# Side-chain changes in a nanobody modelled against a Streptomyces protein

An aspartate near the end of a helix draws hydrogen bonds and a salt bridge from the starting nanobody. It belongs to the target, a carboxymuconolactone decarboxylase family protein from Streptomyces. All structures and effects reported here are computed by structure prediction, and none is measured.

Target: MTSSDGGGERPADTLPGYRTAQDVAGEEAVQRFVDALGPVGGHVADLVIEVVFGKLHGRPGMSHTEREIITLAVLAALGGAEEQLTMHLCISHRLGISPAKVIEVFAHTGAYAGFPRAVNAVETAKRFYGDLGMLPLEQQQH

Starting nanobody: EVQLVESGGGVVQPGGSLRLSCVASRILSSDYLIAWYRQTPGNQRDWLATIRPGDRTNYADSVKGRFTVSRDNAKNTVYLQMNSLRPEDTALYYCRDLMYSYWGQGTLVTVSS

Predicted complex (target, then binder):
Amino acid sequence: MTSSDGGGERPADTLPGYRTAQDVAGEEAVQRFVDALGPVGGHVADLVIEVVFGKLHGRPGMSHTEREIITLAVLAALGGAEEQLTMHLCISHRLGISPAKVIEVFAHTGAYAGFPRAVNAVETAKRFYGDLGMLPLEQQQH
Amino acid sequence: EVQLVESGGGVVQPGGSLRLSCVASRILSSDYLIAWYRQTPGNQRDWLATIRPGDRTNYADSVKGRFTVSRDNAKNTVYLQMNSLRPEDTALYYCRDLMYSYWGQGTLVTVSS
């Protein structure tokens, strides 16, 4: 039973998209995304969450991991979305997508969208994995 | 918005200890990724340590065995315990949420005899 006393609770936090976003990205990541946009764009945050997580990630036929790989590739190909790419690197880490696989996604993207964009995405991943203390990435035989 | 505020810096003698705090302005769950950095004048910020979900931690070689990251979720606080301090640890220390790229003002640690 949820408390409604004094709260500032948002009815949107109970929507199916929010539950899926919390399952995929984590509760704190969802809250931070909402808080970051709240002063000027809370409805944009709600739209992103309900469309991406409520409508798309909820569909059968493709796993959350597979959808996240597509998202990484698209953000790399678009360029200029470094904050969103970093957020999705965090999500990929939570989903257990290995750093090696993330690098392969960006390498593959370069063949179709151009290597300057792919190199920029790899540099973003390098900073992210470095900040996790995971460099160098190679831990297996070639 | 989430703001992280560093505190606990000060002057300490070589071999001494200090505990830095990184306090969030809003509630953080155990899912956050918080890293500590330090910076000396004229140099880039150096990564020191990261705490991840499940209290998993990673450290730079320069601080392994001397520095420990921990958290207290009830207080929305991540700590950096610094032991066996050396003069070369003198720096401005920052914490950062890896989800976002904002930097605070930092907290100054001076290790001097």

Numbering is sequential along each chain and follows no antibody scheme. All changes are in the binder.

## 1. Y100R

Y100, in CDR3, rests against target R32 and hydrogen-bonds to the backbone of target F33. Should Y100R be made, recognition is predicted to deteriorate. The variant has no reliable pose, possibly because it places a positive charge beside R32. The starting design remains the running best.

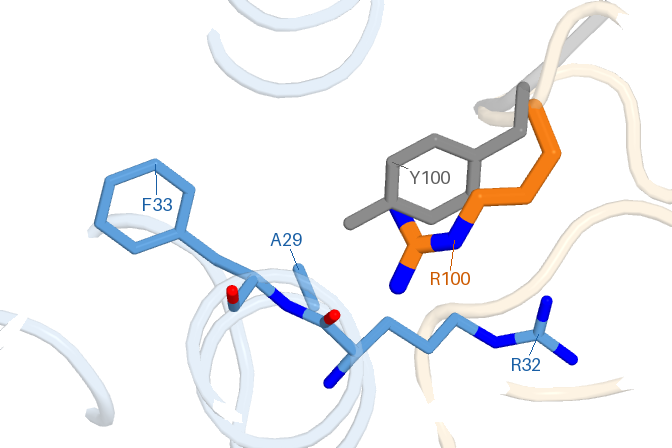
Y100R, overlaid on the earlier pose near A29, R32 and F33, with the old side chain gray, the new one orange and target residues blue. Only one of the repeated predictions is pictured each time, with dashes for its possible hydrogen bonds; the text follows the consensus of the predictions, so the two can differ.

## 2. R56K

R56, in CDR2, makes no consistent contact with the target. Predicted affinity goes up with R56K, which is carried forward. Lysine keeps the charge and likewise has no steady partner, so the contacts do not explain the gain.

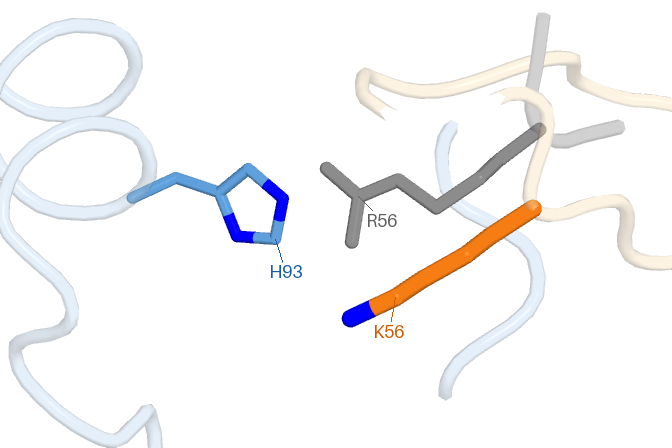
R56K near target H93.

## 3. T50Q

T50, in CDR2, hydrogen-bonds to the backbone of target D131 and touches target L132. The predicted affinity conferred by T50Q trails that of the running best by a wide margin. No dependable pose emerges. Glutamine is probably too long for a place where threonine already reaches the target backbone, and T50 stays.

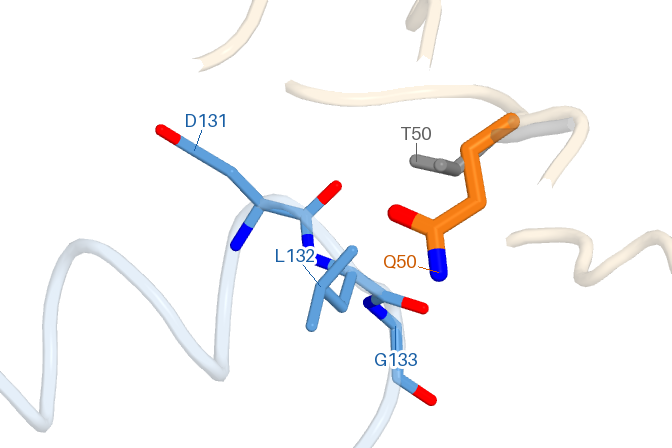
T50Q, overlaid on the earlier pose beside target D131, L132 and G133.

## 4. P53F

P53, in CDR2, has no steady target partner. With P53F, recognition is expected to improve greatly, and the change is kept. The ring lies against target H93 and R94, while binder D31 gains contact with target E28. The larger hydrophobic side chain likely covers helix surface that proline leaves unused.

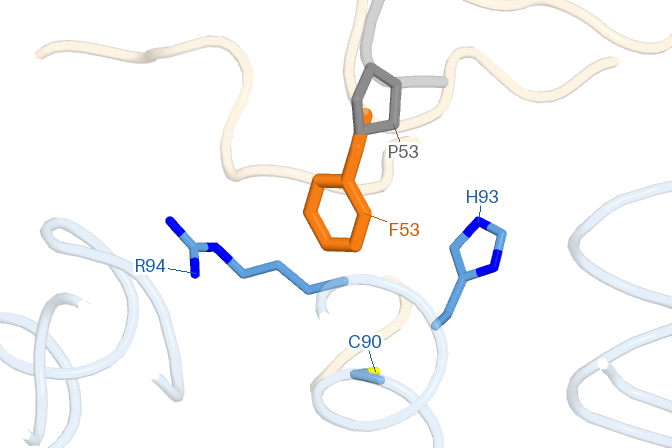
P53F with target C90, H93 and R94.

## 5. Y32P

Y32, in CDR1, leans on target E28 and R32. Predicted affinity goes down with Y32P, so it is dropped. Proline holds neither contact, and binder D31 loses its hydrogen bond to the target E27 backbone. Removing the ring while constraining the backbone may distort the loop.

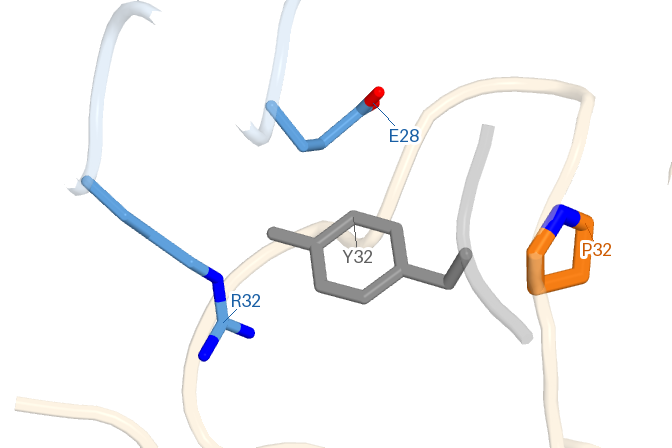
Y32P with target E28 and R32.

## 6. L98V

L98, in CDR3, touches target D131 and L132. The modelled affinity conferred by L98V exceeds that of the running best, and the change is adopted. Valine retains both contacts and adds target F128. Binder F53 now reaches target C90, which binder L33 leaves. The shorter side chain may let the surfaces settle closer together.

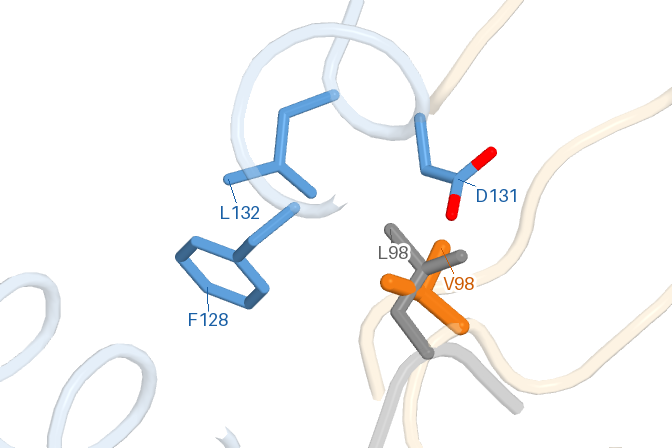
L98V with target F128, D131 and L132.

## 7. Y100F

In the running best, Y100 contacts only target R32. Should Y100F be made, recognition is predicted to continue essentially unaltered. Phenylalanine touches target R32 and M87, suggesting that the ring matters more than the hydroxyl. Y100 is retained.

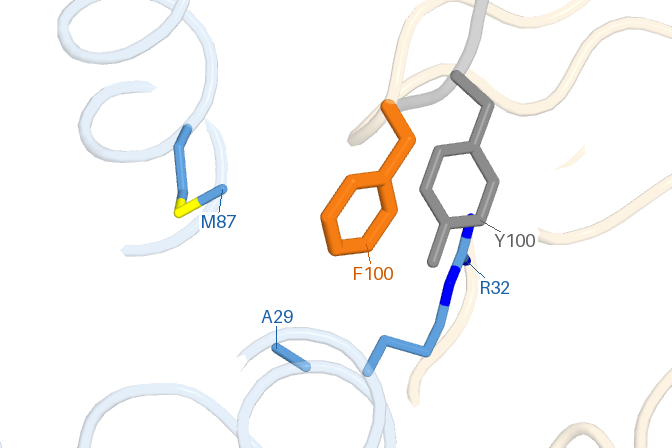
Y100F with target A29, R32 and M87.

## 8. G54D

G54, in CDR2, has no lasting target contact. Predicted affinity stays flat with G54D. The aspartate also finds no partner, which probably explains why its charge is tolerated. G54 stays.

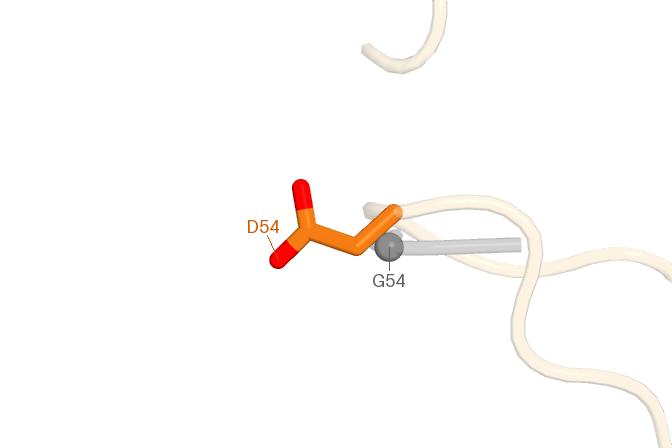
G54D, with no target residue close enough to draw.

## 9. L28I

L28, in CDR1, no longer holds its starting contact with target E28. The computed affinity conferred by L28I roughly equals that of the running best. Isoleucine stays clear of the target too, so the different branching appears to matter little. L28 is kept.

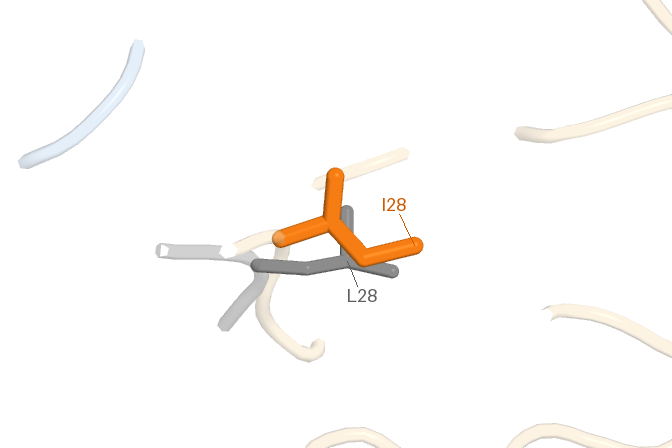
L28I, with no target residue within drawing range.

## 10. Y32F

Y32 now rests against target E28 alone. With Y32F, recognition is expected to remain about the same, and Y32 stays. Phenylalanine touches target E28 and R32. Taken with Y32P, this suggests that the position benefits from a ring or an unconstrained backbone, but needs no hydroxyl.

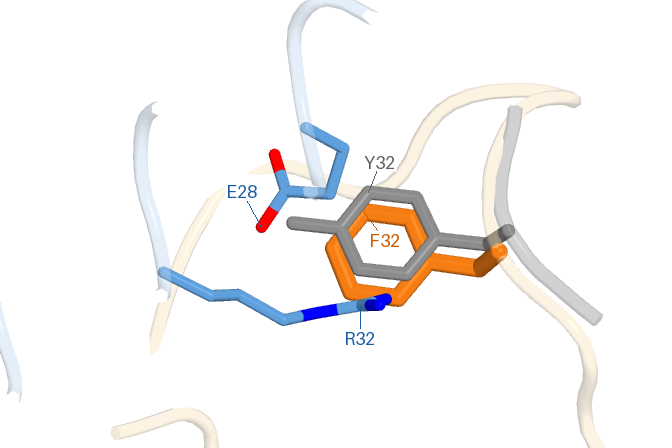
Y32F with target E28 and R32.

## 11. S29T/L33M/R52L

In CDR1, S29 has no steady contact, while L33 touches target F128 and L132. In CDR2, R52 lies against target H93 and L132 and hydrogen-bonds to H93. Predicted affinity rises with S29T/L33M/R52L, and all three are carried forward.

T29 touches target E27 and forms hydrogen bonds with E28 involving the backbone. M33 adds H93 to the contacts leucine made, and L52 keeps only L132. Flexible methionine and nonpolar leucine may suit this hydrophobic patch, but the design isolates none of the changes.

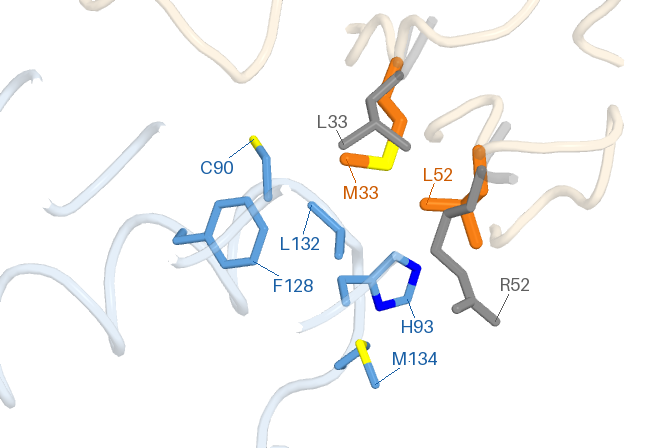
L33M/R52L with target C90, H93, F128, L132 and M134.

## 12. F53L

F53 sits against target H93 and R94. The predicted affinity conferred by F53L is about equal to that of the running best. Leucine reaches the same residues, so hydrophobic bulk seems sufficient without aromaticity. F53 is retained.

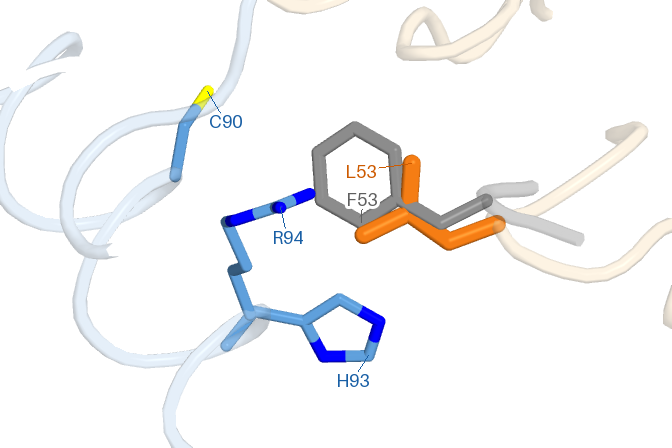
F53L with target C90, H93 and R94.

## 13. D31F

D31, in CDR1, forms a salt bridge with target R94 and touches target G26. It also hydrogen-bonds to the target E27 backbone, despite lying near that residue's negative charge. Should D31F be made, recognition is predicted to weaken, so D31 stays.

The pose shifts, leaving F31 with only a backbone hydrogen bond to target R32, and binder R26 loses its salt bridges to target E28 and D35. The carboxylate likely helps fix the position of CDR1.

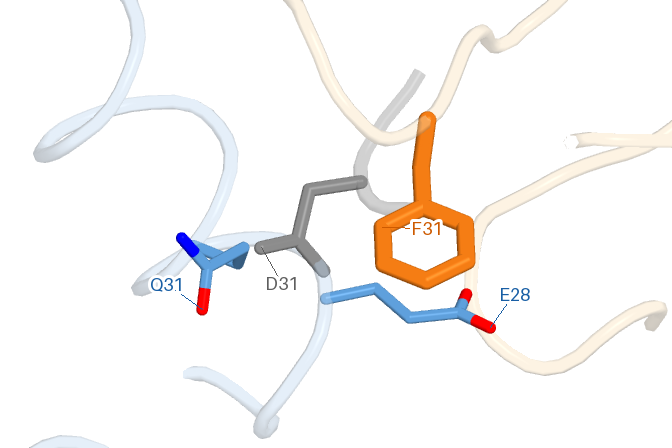
D31F near target E28 and Q31, with the old binder overlaid on the new pose.

## 14. D97T

D97, in CDR3, forms a salt bridge with target R32. Modelled affinity falls with D97T, which is discarded. Threonine instead touches and hydrogen-bonds to target E28, and binder R26 loses its salt bridge there. A neutral hydroxyl appears to be a poor substitute for the charge pair.

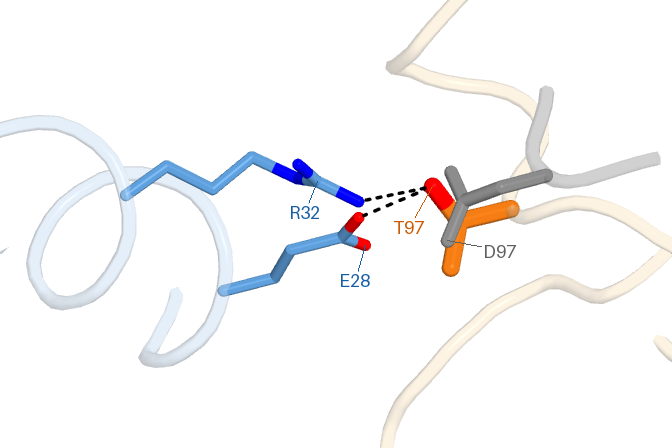
D97T with target E28 and R32.

## 15. T29G

T29 touches target E27 and hydrogen-bonds with target E28. The expected affinity conferred by T29G approximately matches that of the running best. Glycine keeps a backbone hydrogen bond to E28, suggesting that the threonine side chain contributes little. T29 remains.

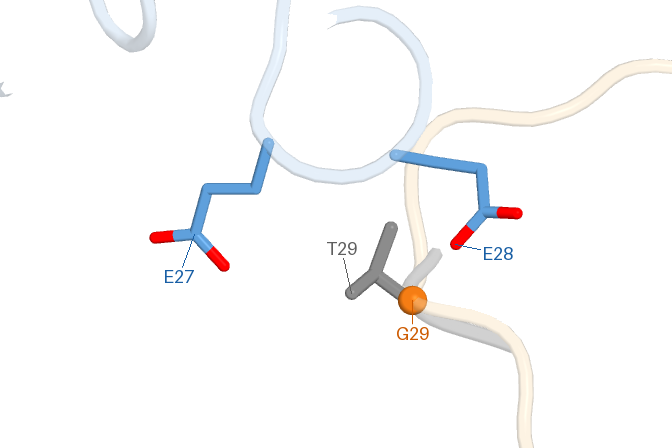
T29G with target E27 and E28.

## 16. L28Y

L28 only grazes target E28 and R32. With L28Y, recognition is predicted to change little, and L28 stays. Tyrosine lies along target E28, Q31, R32 and D35, hydrogen-bonding to D35 and, through its backbone, to E28. Binder R26 meanwhile loses both salt bridges, so gains and losses may cancel.

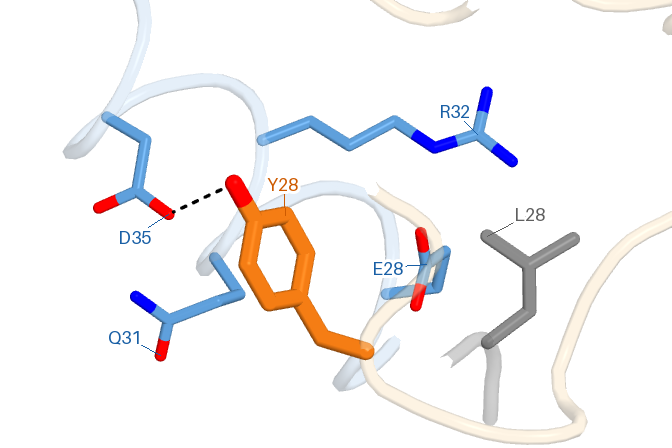
L28Y with target E28, Q31, R32 and D35.

## 17. M33Q

M33 contacts target H93, F128 and L132. Predicted affinity declines with M33Q, so M33 is kept. Glutamine retains only L132, and binder T29 loses its hold on target E27 and E28. Although similar in length to methionine, the polar side chain probably suits this hydrophobic surface poorly.

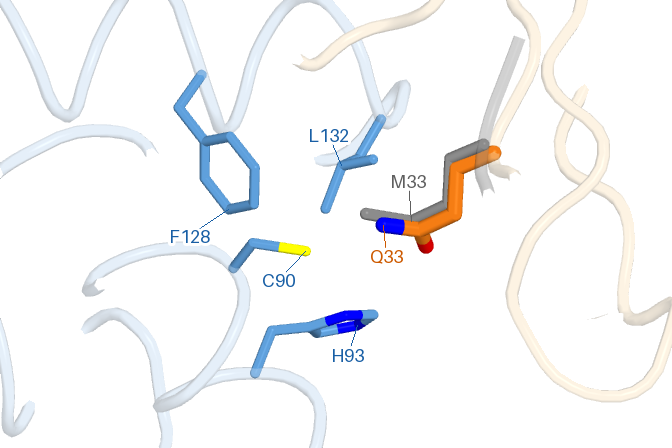
M33Q with target C90, H93, F128 and L132.

## 18. R26P

R26, in CDR1, forms salt bridges with target E28 and D35, close to the like-charged target R32. The computed affinity conferred by R26P trails that of the running best, and R26 stays. Proline has no steady partner, and binder T29 loses its contacts with target E27 and E28. Both the missing charge and a stiffer loop may contribute.

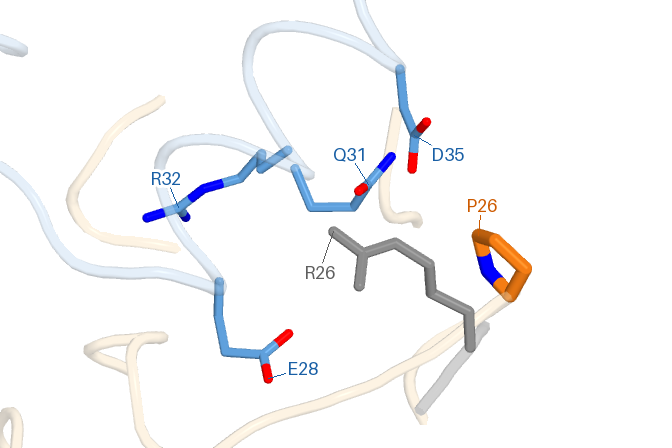
R26P with target E28, Q31, R32 and D35.

## What the predictions favor

The best overall is design 11, which carries S29T/L33M/R52L/P53F/R56K/L98V. Its interface is modelled with confidence, and its predicted binding is far better than that of the starting nanobody.

Final nanobody: EVQLVESGGGVVQPGGSLRLSCVASRILTSDYMIAWYRQTPGNQRDWLATILFGDKTNYADSVKGRFTVSRDNAKNTVYLQMNSLRPEDTALYYCRDVMYSYWGQGTLVTVSS

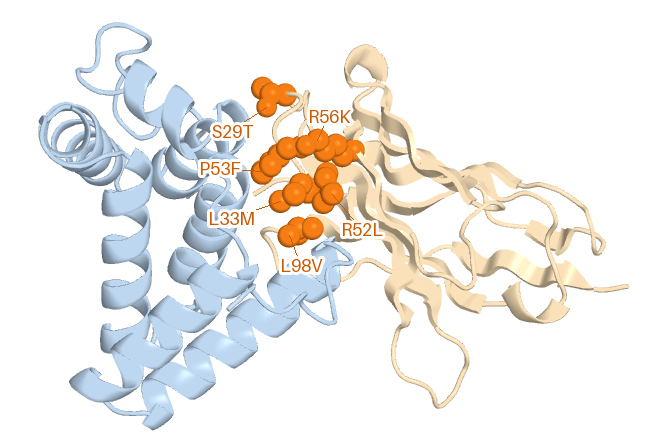
The final complex, with the target pale blue, the binder pale orange and side chains that differ from the start as orange spheres.

Around target D131, the predictions favor a short hydrogen-bonding side chain at binder position 50. Binder Y37, W47 and R96 also engage this aspartate, though none is varied here. The neighbouring target surface of H93, F128 and L132 suits nonpolar residues, with methionine at binder position 33 and compact valine at 98. The largest predicted gain comes from covering target H93 and R94 from position 53, where phenylalanine and leucine serve about equally.

Elsewhere, the models favor complementary charges: binder D31 against target R94, binder D97 against target R32, and binder R26 against target E28 and D35. Either tyrosine or phenylalanine suits binder positions 32 and 100, while positions 28, 29 and 54 tolerate the alternatives tried.

The predictions argue against glutamine at binder position 50 or 33, arginine at 100, proline at 26 or 32, and removing the carboxylate at 31 or 97. They also suggest that added contacts bring little when they displace existing salt bridges.